# Side-chain substitutions in a nanobody designed against a fungal acylphosphatase

A binder to this site on a Dothideomycetes acylphosphatase must handle mixed chemistry. One helix presents acidic side chains, then a leucine, two histidines and a lysine, with exposed strands alongside. Covering the nonpolar parts also strips water from nearby charges, a cost that must be repaid. The binder is a 116-residue nanobody. All structures and binding effects described here are computed, and none is measured.

Target sequence: MTSKRISYTVKGEVQGVSFRYYTCKEARKVGVTGFVTNASDGTVQGEAQGDENAIEDFLHYLHKGPSAASVTGVEQSDMATKADENGFSQK

Starting nanobody: QVQLQESGGGLVQAGGSLRLSCVASGRTPDRSFEVWFRQAPGKERKFVAAILRKRRTYAESVKGRFTISRDNAKNTVHLQMNSLKPEDTAVYYCHSYAASYSDSYWGKGTQVTVSS

Structure prediction before any mutation:
């Protein structure tokens, strides 16, 4: 299995709707490590690392979001992997 | 270079059905991550449905009424929309990610109008 790391930005009405909480829950379920944070521009941002299938499942969730969110787009970029990362955190 | 074209929109009465298609060129079908968004007049675009390999995900407002599917031989993604409501009125956009996830592409949209 080959690990892959992405940076991501979720646009829309995505802050104040428990997006970070449910993103951590989904990350654990699909098996990605990394983090999620609220950015000052109103977006939700972070990084995620896992195998290709896990990253794809994670991106799938980011488009949906929790029921209170209104996602208008998801941007992502490939980036270098990190060694020895555990867990998925809110920042 | 990926190019997306949506079709299948139109005017339909509430309770009716439409089938949208998104035809793509310039990408390998087995690595595509395809998403439908919609944008109602005066509103921001909102997630509708996504398909990746065999996994399908839906917005709660359309779950049970809409079905997303993919025909890899024709490089086409479909959105079957049943039990349509006036609130489904919007321009529907197809959005596709390249295999590397560094690039994404949008179609030009297709209008769906549901009359009461």
């Amino acid at each position: 299995m080959t690990s892959k790391r992405i940076s991501y930005t979720v646009k829309g009405e995505v802050q104040g709707v428990s997006f970070r909480y449910y993103t951590c829950k989904e990350a654990r379920k699909v098996g990605v490590t990394g983090f999620v944070t609220n950015a000052s521009d109103g977006t939700v941002q972070g990084e995620a690392q896992g195998d290709e299938n896990a990253i794809e499942d994670f991106l799938h969730y980011l488009h949906k979001g929790p029921s209170a969110a209104s996602v208008t787009g998801v941007e992502q970029s490939d980036m270098a992997t990190k060694a020895d990362e555990n867990g998925f955190s809110q920042k | 270079q990926v190019q997306l074209q949506e079709s299948g929109g139109g005017l339909v009465q509430a309770g009716g059905s439409l089938r949208l298609s998104c035809v793509a060129s310039g990408r390998t079908p087995d690595r595509s991550f395809e998403v439908w968004f919609r944008q109602a007049p005066g509103k921001e675009r909102k997630f509708v449905a996504a398909i990746l390999r065999k996994r399908r995900t839906y917005a709660e407002s359309v779950k049970g009424r809409f079905t997303i599917s993919r025909d890899n031989a024709k490089n086409t993604v479909h959105l079957q929309m049943n039990s349509l409501k006036p609130e489904d009125t919007a321009v529907y956009y197809c959005h596709s990610y390249a295999a590397s996830y560094s690039d994404s592409y949008w179609g030009k949209g297709t209008q769906v109008t549901v009359s009461s």

Numbering is sequential along each chain, with no antibody scheme applied, and substitutions always refer to the binder. Initially, binder Phe33 in CDR1, the first binding loop, lies across target Leu59, His60 and His63. CDR2 follows the helix from target Glu56 to Lys64, CDR3 reaches target Lys4 and Gln76, and the framework meets the strand at target Val71 to Gly73. Each mutant is built from and compared with the reference, the best design up to that point.

## Ser100Arg

Ser100Arg is predicted to improve binding. The CDR3 serine only grazes target Lys4 and Asp78, whereas arginine packs against target Glu52. A long, positive side chain plausibly suits this acidic end of the helix, although binder Arg31 loses its salt bridge to the same glutamate. The mutant becomes the reference.

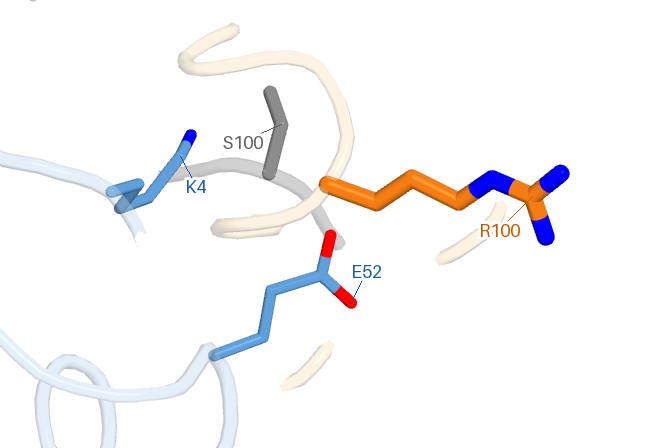
Ser100Arg near target Lys4 and Glu52, with the old binder overlaid on the new pose, the old side chain gray, the new one orange and target residues blue. Throughout, dashed lines are the polar contacts of just the one model drawn; the discussion ignores those that don't recur across predictions.

## Ala50Arg

With Ala50Arg, the nanobody is much less likely to bind, by the model. The CDR2 alanine sits just within reach of target His60, and the mutant has no reliable pose. There is probably too little room against the helix for arginine, so alanine stays.

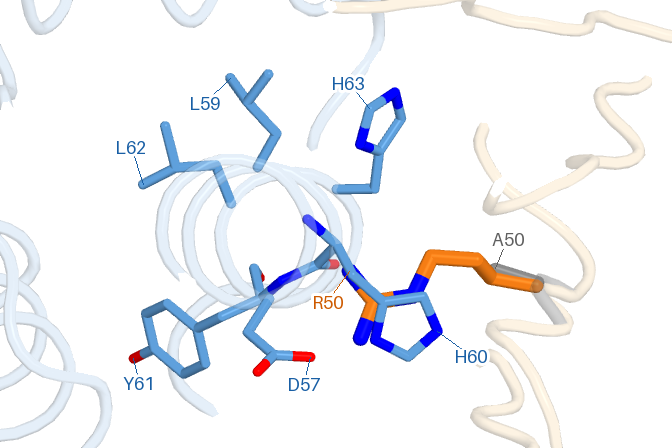
Ala50Arg overlaid on the earlier pose, beside target Asp57 and Leu59 through His63.

## Thr57Leu

Thr57Leu is expected to enhance affinity greatly. In the reference, this CDR2 threonine packs only on target Lys64, while leucine spans both His60 and Lys64. Its nonpolar branches likely cover the histidine ring and the hydrocarbon stem of the lysine. Binder Leu52 also gains a backbone hydrogen bond to target His60. Leu57 joins Arg100 in the reference.

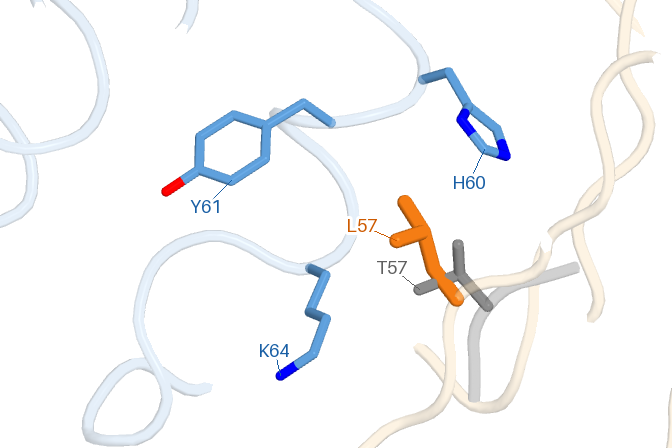
Thr57Leu with target His60, Tyr61 and Lys64.

## Tyr97Leu

Tyr97Leu is predicted to destabilize the complex. The CDR3 tyrosine rests on target Glu56, Leu59 and Gln76, but leucine makes only a glancing contact with His63. Binder Ala99 also loses its packing on target Lys4 and Glu52. With these neighbors, the smaller side chain seems to leave a gap between helix and strand, and the reference keeps tyrosine.

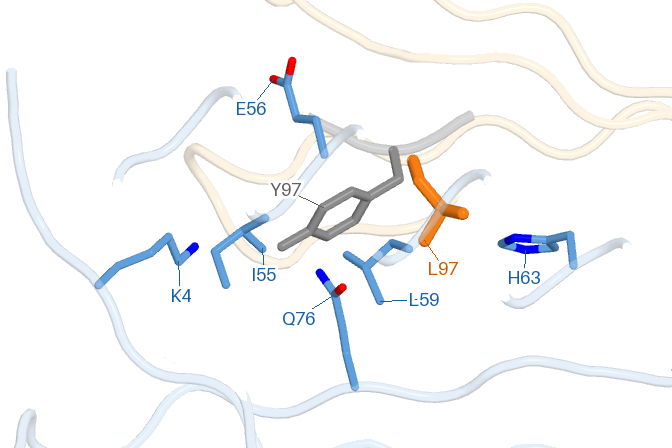
Tyr97Leu among target Lys4, Ile55, Glu56, Leu59, His63 and Gln76.

## Phe33Ile

Phe33Ile is expected to reduce affinity. Isoleucine preserves the CDR1 contacts with target Leu59, His60 and His63 but falls short of Glu56, and binder Phe37 loses contact with target His63 and Gly73. Binder Arg31 and Arg53 form salt bridges to target Glu56, apparently without making up for the lost packing. The substitution is not adopted here.

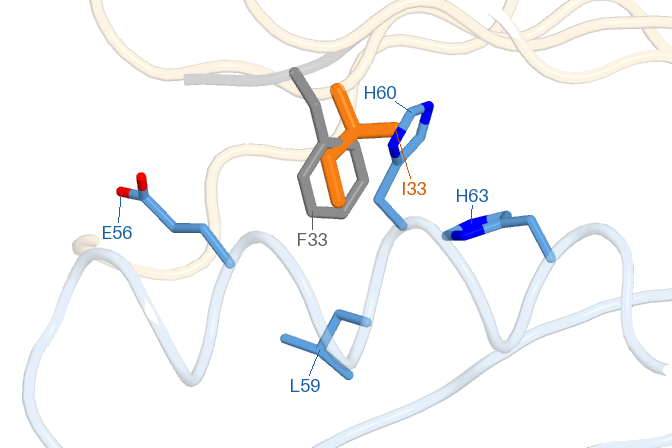
Phe33Ile facing target Glu56, Leu59, His60 and His63.

## Leu57Ala

Leu57Ala is predicted to impair binding severely. Alanine scarcely reaches target His60 and Lys64, both of which leucine covers, and the backbone hydrogen bond from binder Leu52 to target His60 disappears. This reverses gains seen with Thr57Leu and suggests that the position needs bulk as well as nonpolar character. Leucine is retained.

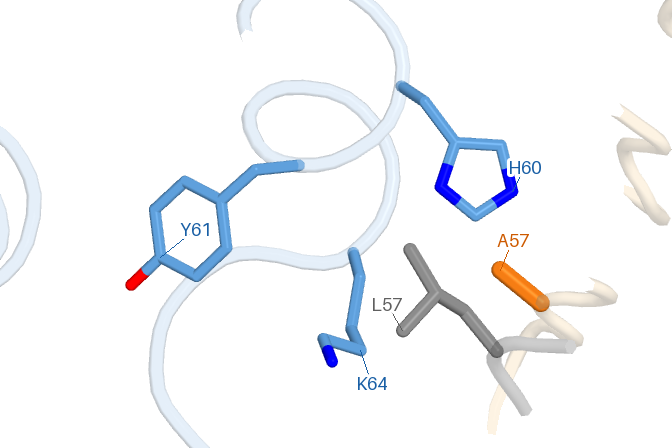
Leu57Ala beside target His60, Tyr61 and Lys64.

## Phe33Asp

By the model, Phe33Asp makes binding far less likely. The phenylalanine covers target Glu56, Leu59, His60 and His63, and no dependable pose emerges with aspartate. A carboxylate here would probably lose its water against the leucine and be repelled by the glutamate. The reference stands.

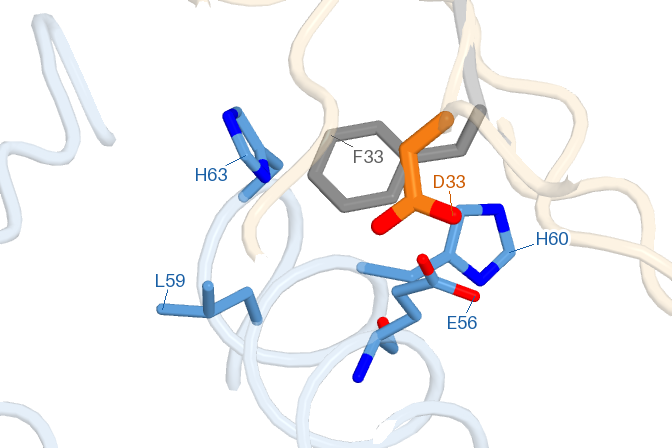
Phe33Asp overlaid on the earlier pose, with target Glu56, Leu59, His60 and His63.

## Arg55Lys

Arg55Lys leaves predicted affinity essentially unchanged. The CDR2 arginine pairs with target Glu26 and packs on His60, but lies near the like charge of Lys29. Lysine gives up all three and pairs with target Asp57. Either positive residue seems able to find an acidic partner, and arginine remains.

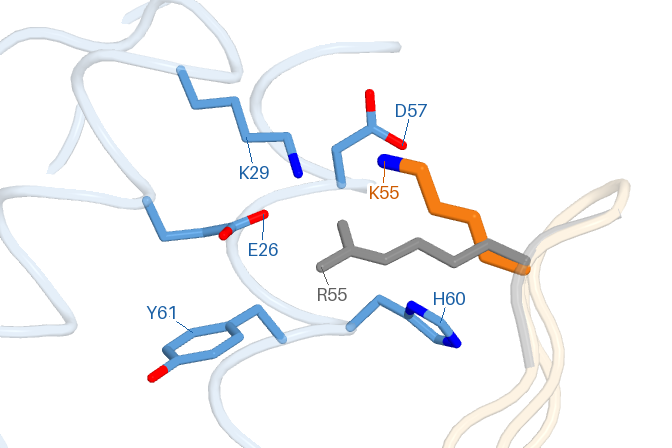
Arg55Lys among target Glu26, Lys29, Asp57, His60 and Tyr61.

## Val35Leu

Val35Leu is predicted neither to stabilize nor to destabilize the complex appreciably. Both CDR1 side chains pack on target His63, so the extra carbon finds no new partner. Elsewhere, binder Arg31 and Arg53 gain salt bridges to target Glu56, while binder Glu60 loses one to target Lys64. These shifts may offset each other, and valine is kept.

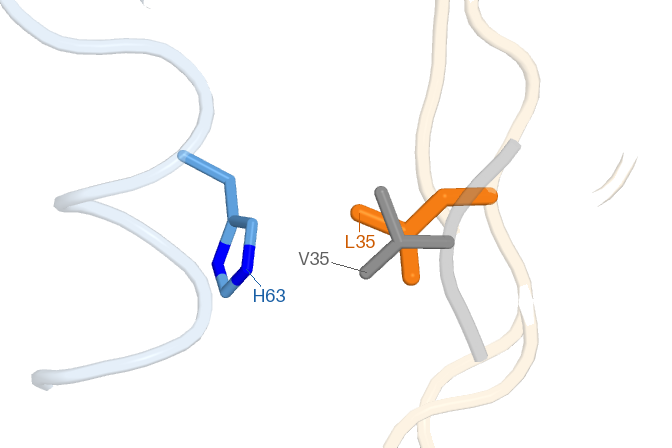
Val35Leu against target His63.

## Leu57Phe

A large drop in affinity is expected from Leu57Phe. Leucine's packing on target His60 and Lys64 gives way to a complex that cannot be modelled with confidence. Taken with the alanine and threonine results, this suggests a narrow fit that a rigid aromatic ring overfills. The reference is unchanged.

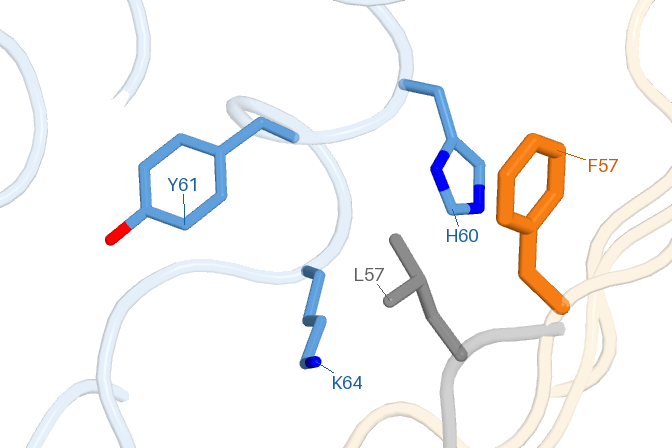
Leu57Phe with target His60, Tyr61 and Lys64.

## Arg100Pro

The Arg100Pro mutant is less likely to bind, by the model. Arginine's contact with target Glu52 is replaced by a backbone hydrogen bond to target Lys4, but binder Ala99 loses its own bond to that lysine. Proline removes a positive charge near the acidic helix and may also constrain CDR3. Arginine stays.

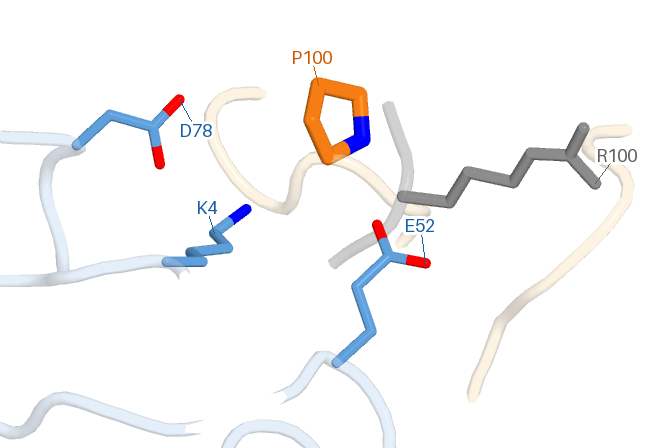
Arg100Pro near target Lys4, Glu52 and Asp78.

## Ala99Arg

Ala99Arg has no clear effect on predicted binding. The CDR3 alanine contacts target Lys4, Glu52 and Glu56, and arginine adds salt bridges to both glutamates and a hydrogen bond to Asn53. However, binder Arg100 loses its packing on target Glu52. The adjacent arginines may compete for one acidic patch, and the substitution is not carried forward.

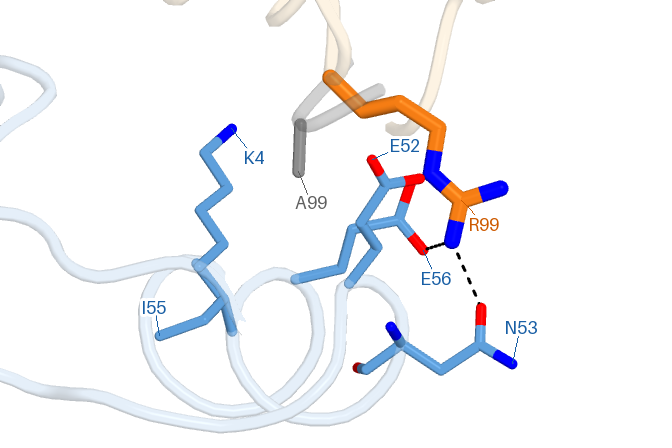
Ala99Arg with target Lys4, Glu52, Asn53, Ile55 and Glu56.

## Phe33Val + Arg53Val + Leu57Val + Ser102Arg

Phe33Val + Arg53Val + Leu57Val + Ser102Arg is predicted to destabilize the complex strongly. No credible pose results. The set shrinks two side chains that cover target His60, removes the charge that pairs binder Arg53 with target Asp57, and replaces a CDR3 serine hydrogen-bonded to target Lys4 and Asp78. Their separate effects are unknown, and none is kept.

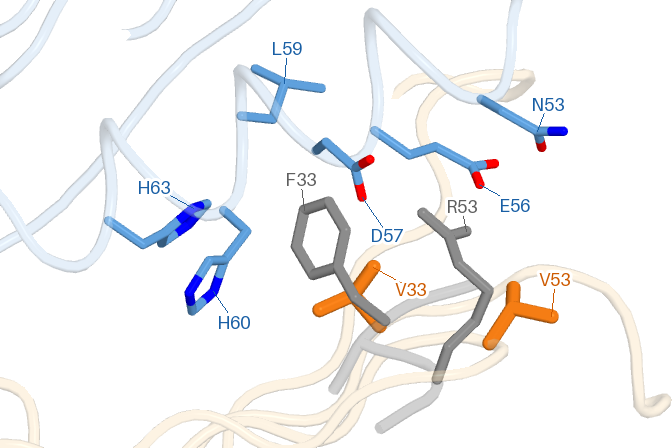
Phe33Val and Arg53Val with target Asn53, Glu56, Asp57, Leu59, His60 and His63.

## Phe33Asn + Leu52Lys + Leu57Ile + Ser102Asp

Binding is predicted to be heavily impaired by Phe33Asn + Leu52Lys + Leu57Ile + Ser102Asp. The mutant's placement is too uncertain to assign contacts. Polar groups replace two nonpolar side chains over target His60, a third changes shape, and an aspartate replaces the serine bonded to target Asp78. Any of these could contribute, and the reference holds.

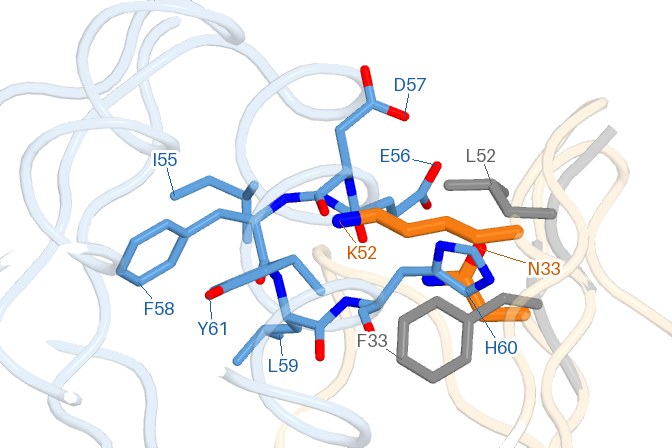
Leu52Lys and Phe33Asn overlaid on the earlier pose, along target Ile55 through Tyr61.

## Phe33Ile + Tyr97Leu + Ala98Ser + Ala99Val

Phe33Ile + Tyr97Leu + Ala98Ser + Ala99Val is predicted to stabilize the complex. Binder Ile33 holds target Leu59, His60 and His63, while binder Leu97 makes only light contacts where tyrosine packed. In CDR3, Ser98 gains a backbone hydrogen bond to target Gln76, which its alanine predecessor lacked. Binder Val99 keeps the backbone bond to target Lys4 and trades packing on Glu52 for the nonpolar Ile55. Binder Arg31 and Arg53 both gain salt bridges to target Glu56.

Phe33Ile and Tyr97Leu are each predicted to impair binding alone, so their effects evidently depend on context. Smaller side chains may let CDR3 settle differently, but no single substitution can be credited. All four enter the reference.

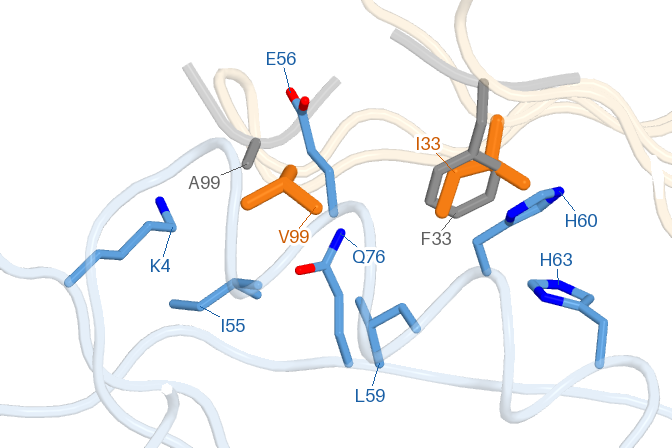
Ala99Val and Phe33Ile with target Lys4, Ile55, Glu56, Leu59, His60, His63 and Gln76.

## Arg31Ile + Ala50Gln + Leu57His + Val99Asp

Arg31Ile + Ala50Gln + Leu57His + Val99Asp is expected to reduce affinity sharply. The model settles on no trustworthy pose. Binder Arg31 can no longer pair with target Glu52 and Glu56, and aspartate replaces the valine packed on target Ile55 and Glu56. Binder positions 50 and 57 also receive polar groups beside target His60. The cause is not isolated, and the set is dropped.

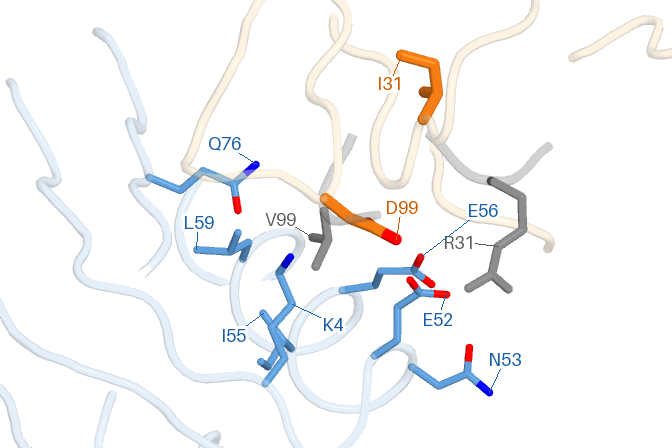
Val99Asp and Arg31Ile overlaid on the earlier pose, with target Lys4, Glu52, Asn53, Ile55, Glu56, Leu59 and Gln76.

## Ile33Val + Ala50Gln + Arg100Tyr + Ser102Val

The model makes Ile33Val + Ala50Gln + Arg100Tyr + Ser102Val much less likely to bind. Its pose is unresolved. The substitutions trim the side chain over target Leu59 and remove the groups that pair with target Glu52 and Asp78. Glutamine may crowd binder position 50, as suspected for arginine, but it is not tested alone. The reference remains.

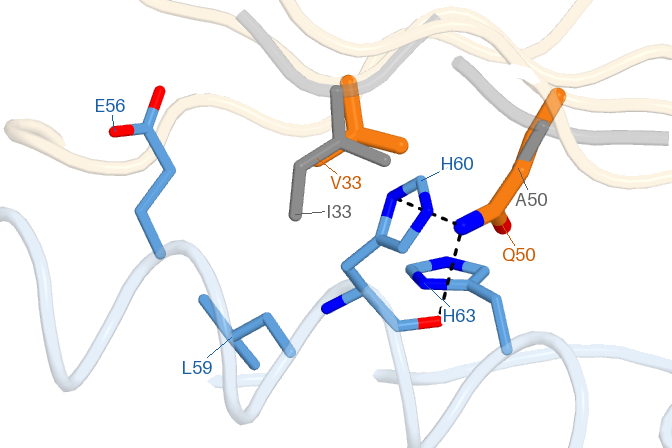
Ile33Val and Ala50Gln near target Glu56, Leu59, His60 and His63.

## Leu52Asp

Leu52Asp is predicted to cause a major loss of complex stability. The CDR2 leucine packs on target Glu56, Asp57 and His60. Aspartate still touches Glu56 and His60 but brings its negative charge close to both target acids, making repulsion the likely cause. Binder Val99 also loses its packing on target Lys4 and Ile55. Leucine is kept.

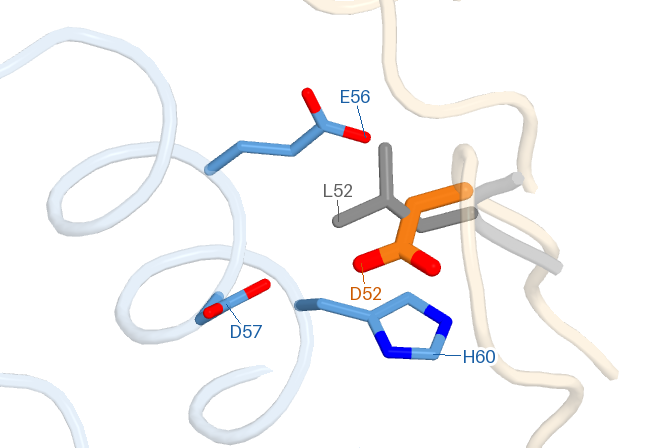
Leu52Asp against target Glu56, Asp57 and His60.

## Ile33Leu + Ile51Leu + Arg53Thr + Asp103Gly

Ile33Leu + Ile51Leu + Arg53Thr + Asp103Gly is predicted to impair binding markedly. No well-supported pose is found. Threonine cannot reproduce the salt bridges from binder Arg53 to target Glu56 and Asp57, and leucine reshapes the contact over target Leu59. Binder Ile51 and Asp103 have only marginal contacts, though they may support their loops. The contributions cannot be separated, and none is adopted.

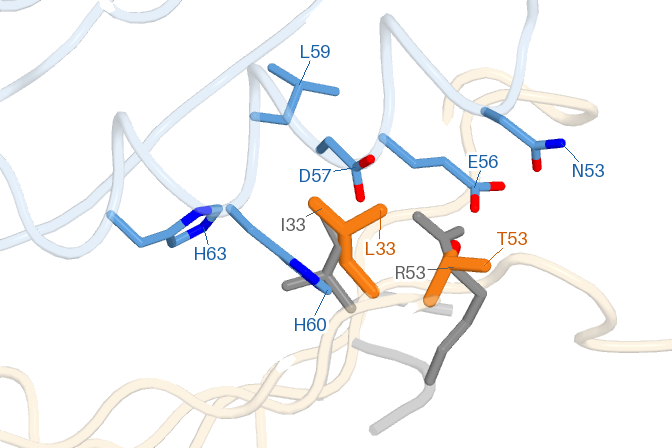
Ile33Leu and Arg53Thr with target Asn53, Glu56, Asp57, Leu59, His60 and His63.

## Final design

The best design carries Phe33Ile + Thr57Leu + Tyr97Leu + Ala98Ser + Ala99Val + Ser100Arg. It is expected to have much higher affinity than the starting nanobody, and its interface is modelled with confidence.

Final nanobody: QVQLQESGGGLVQAGGSLRLSCVASGRTPDRSIEVWFRQAPGKERKFVAAILRKRRLYAESVKGRFTISRDNAKNTVHLQMNSLKPEDTAVYYCHSLSVRYSDSYWGKGTQVTVSS

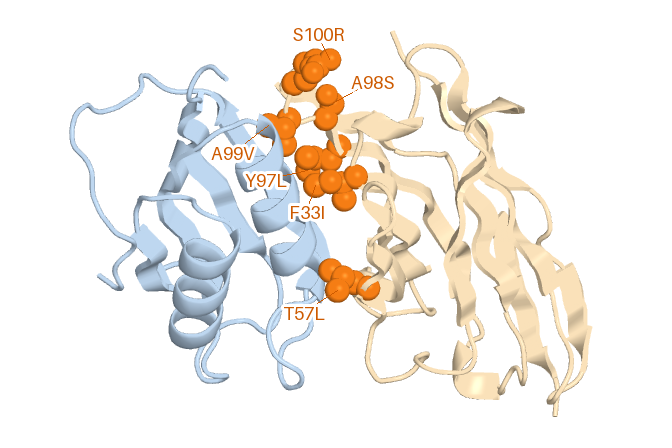
The final complex, with the target pale blue, the binder pale orange and side chains that differ from the start as orange spheres.

## What the predictions favor

The predictions favor closely fitted nonpolar side chains over target Leu59, His60, His63 and Lys64. Binder position 57 does best with leucine, and much worse with alanine or phenylalanine. Position 52 suits leucine, position 35 accepts valine or leucine, and position 50 is best left small. Position 33 suits phenylalanine, or isoleucine when accompanied by Leu97, Ser98 and Val99, a combination that reaches target Ile55 and Gln76.

Around this core, the modelled interface meets target Glu52, Glu56 and Asp57 with positive charge from binder Arg31, Arg53, Arg100 and either arginine or lysine at position 55. A further arginine at position 99 brings no predicted gain. Binder Phe37, Phe47 and Glu60 in the framework hold the target's Val71 to Gly73 strand and Lys64 throughout much of the series, although their importance is untested.

The changes to avoid are acidic residues at binder positions 33 and 52, bulk at position 50, a poor size match at position 57 and proline at position 100. Substitutions across CDR1 and CDR3 are best assessed together, since those disfavored alone can belong to a combination with better predicted binding.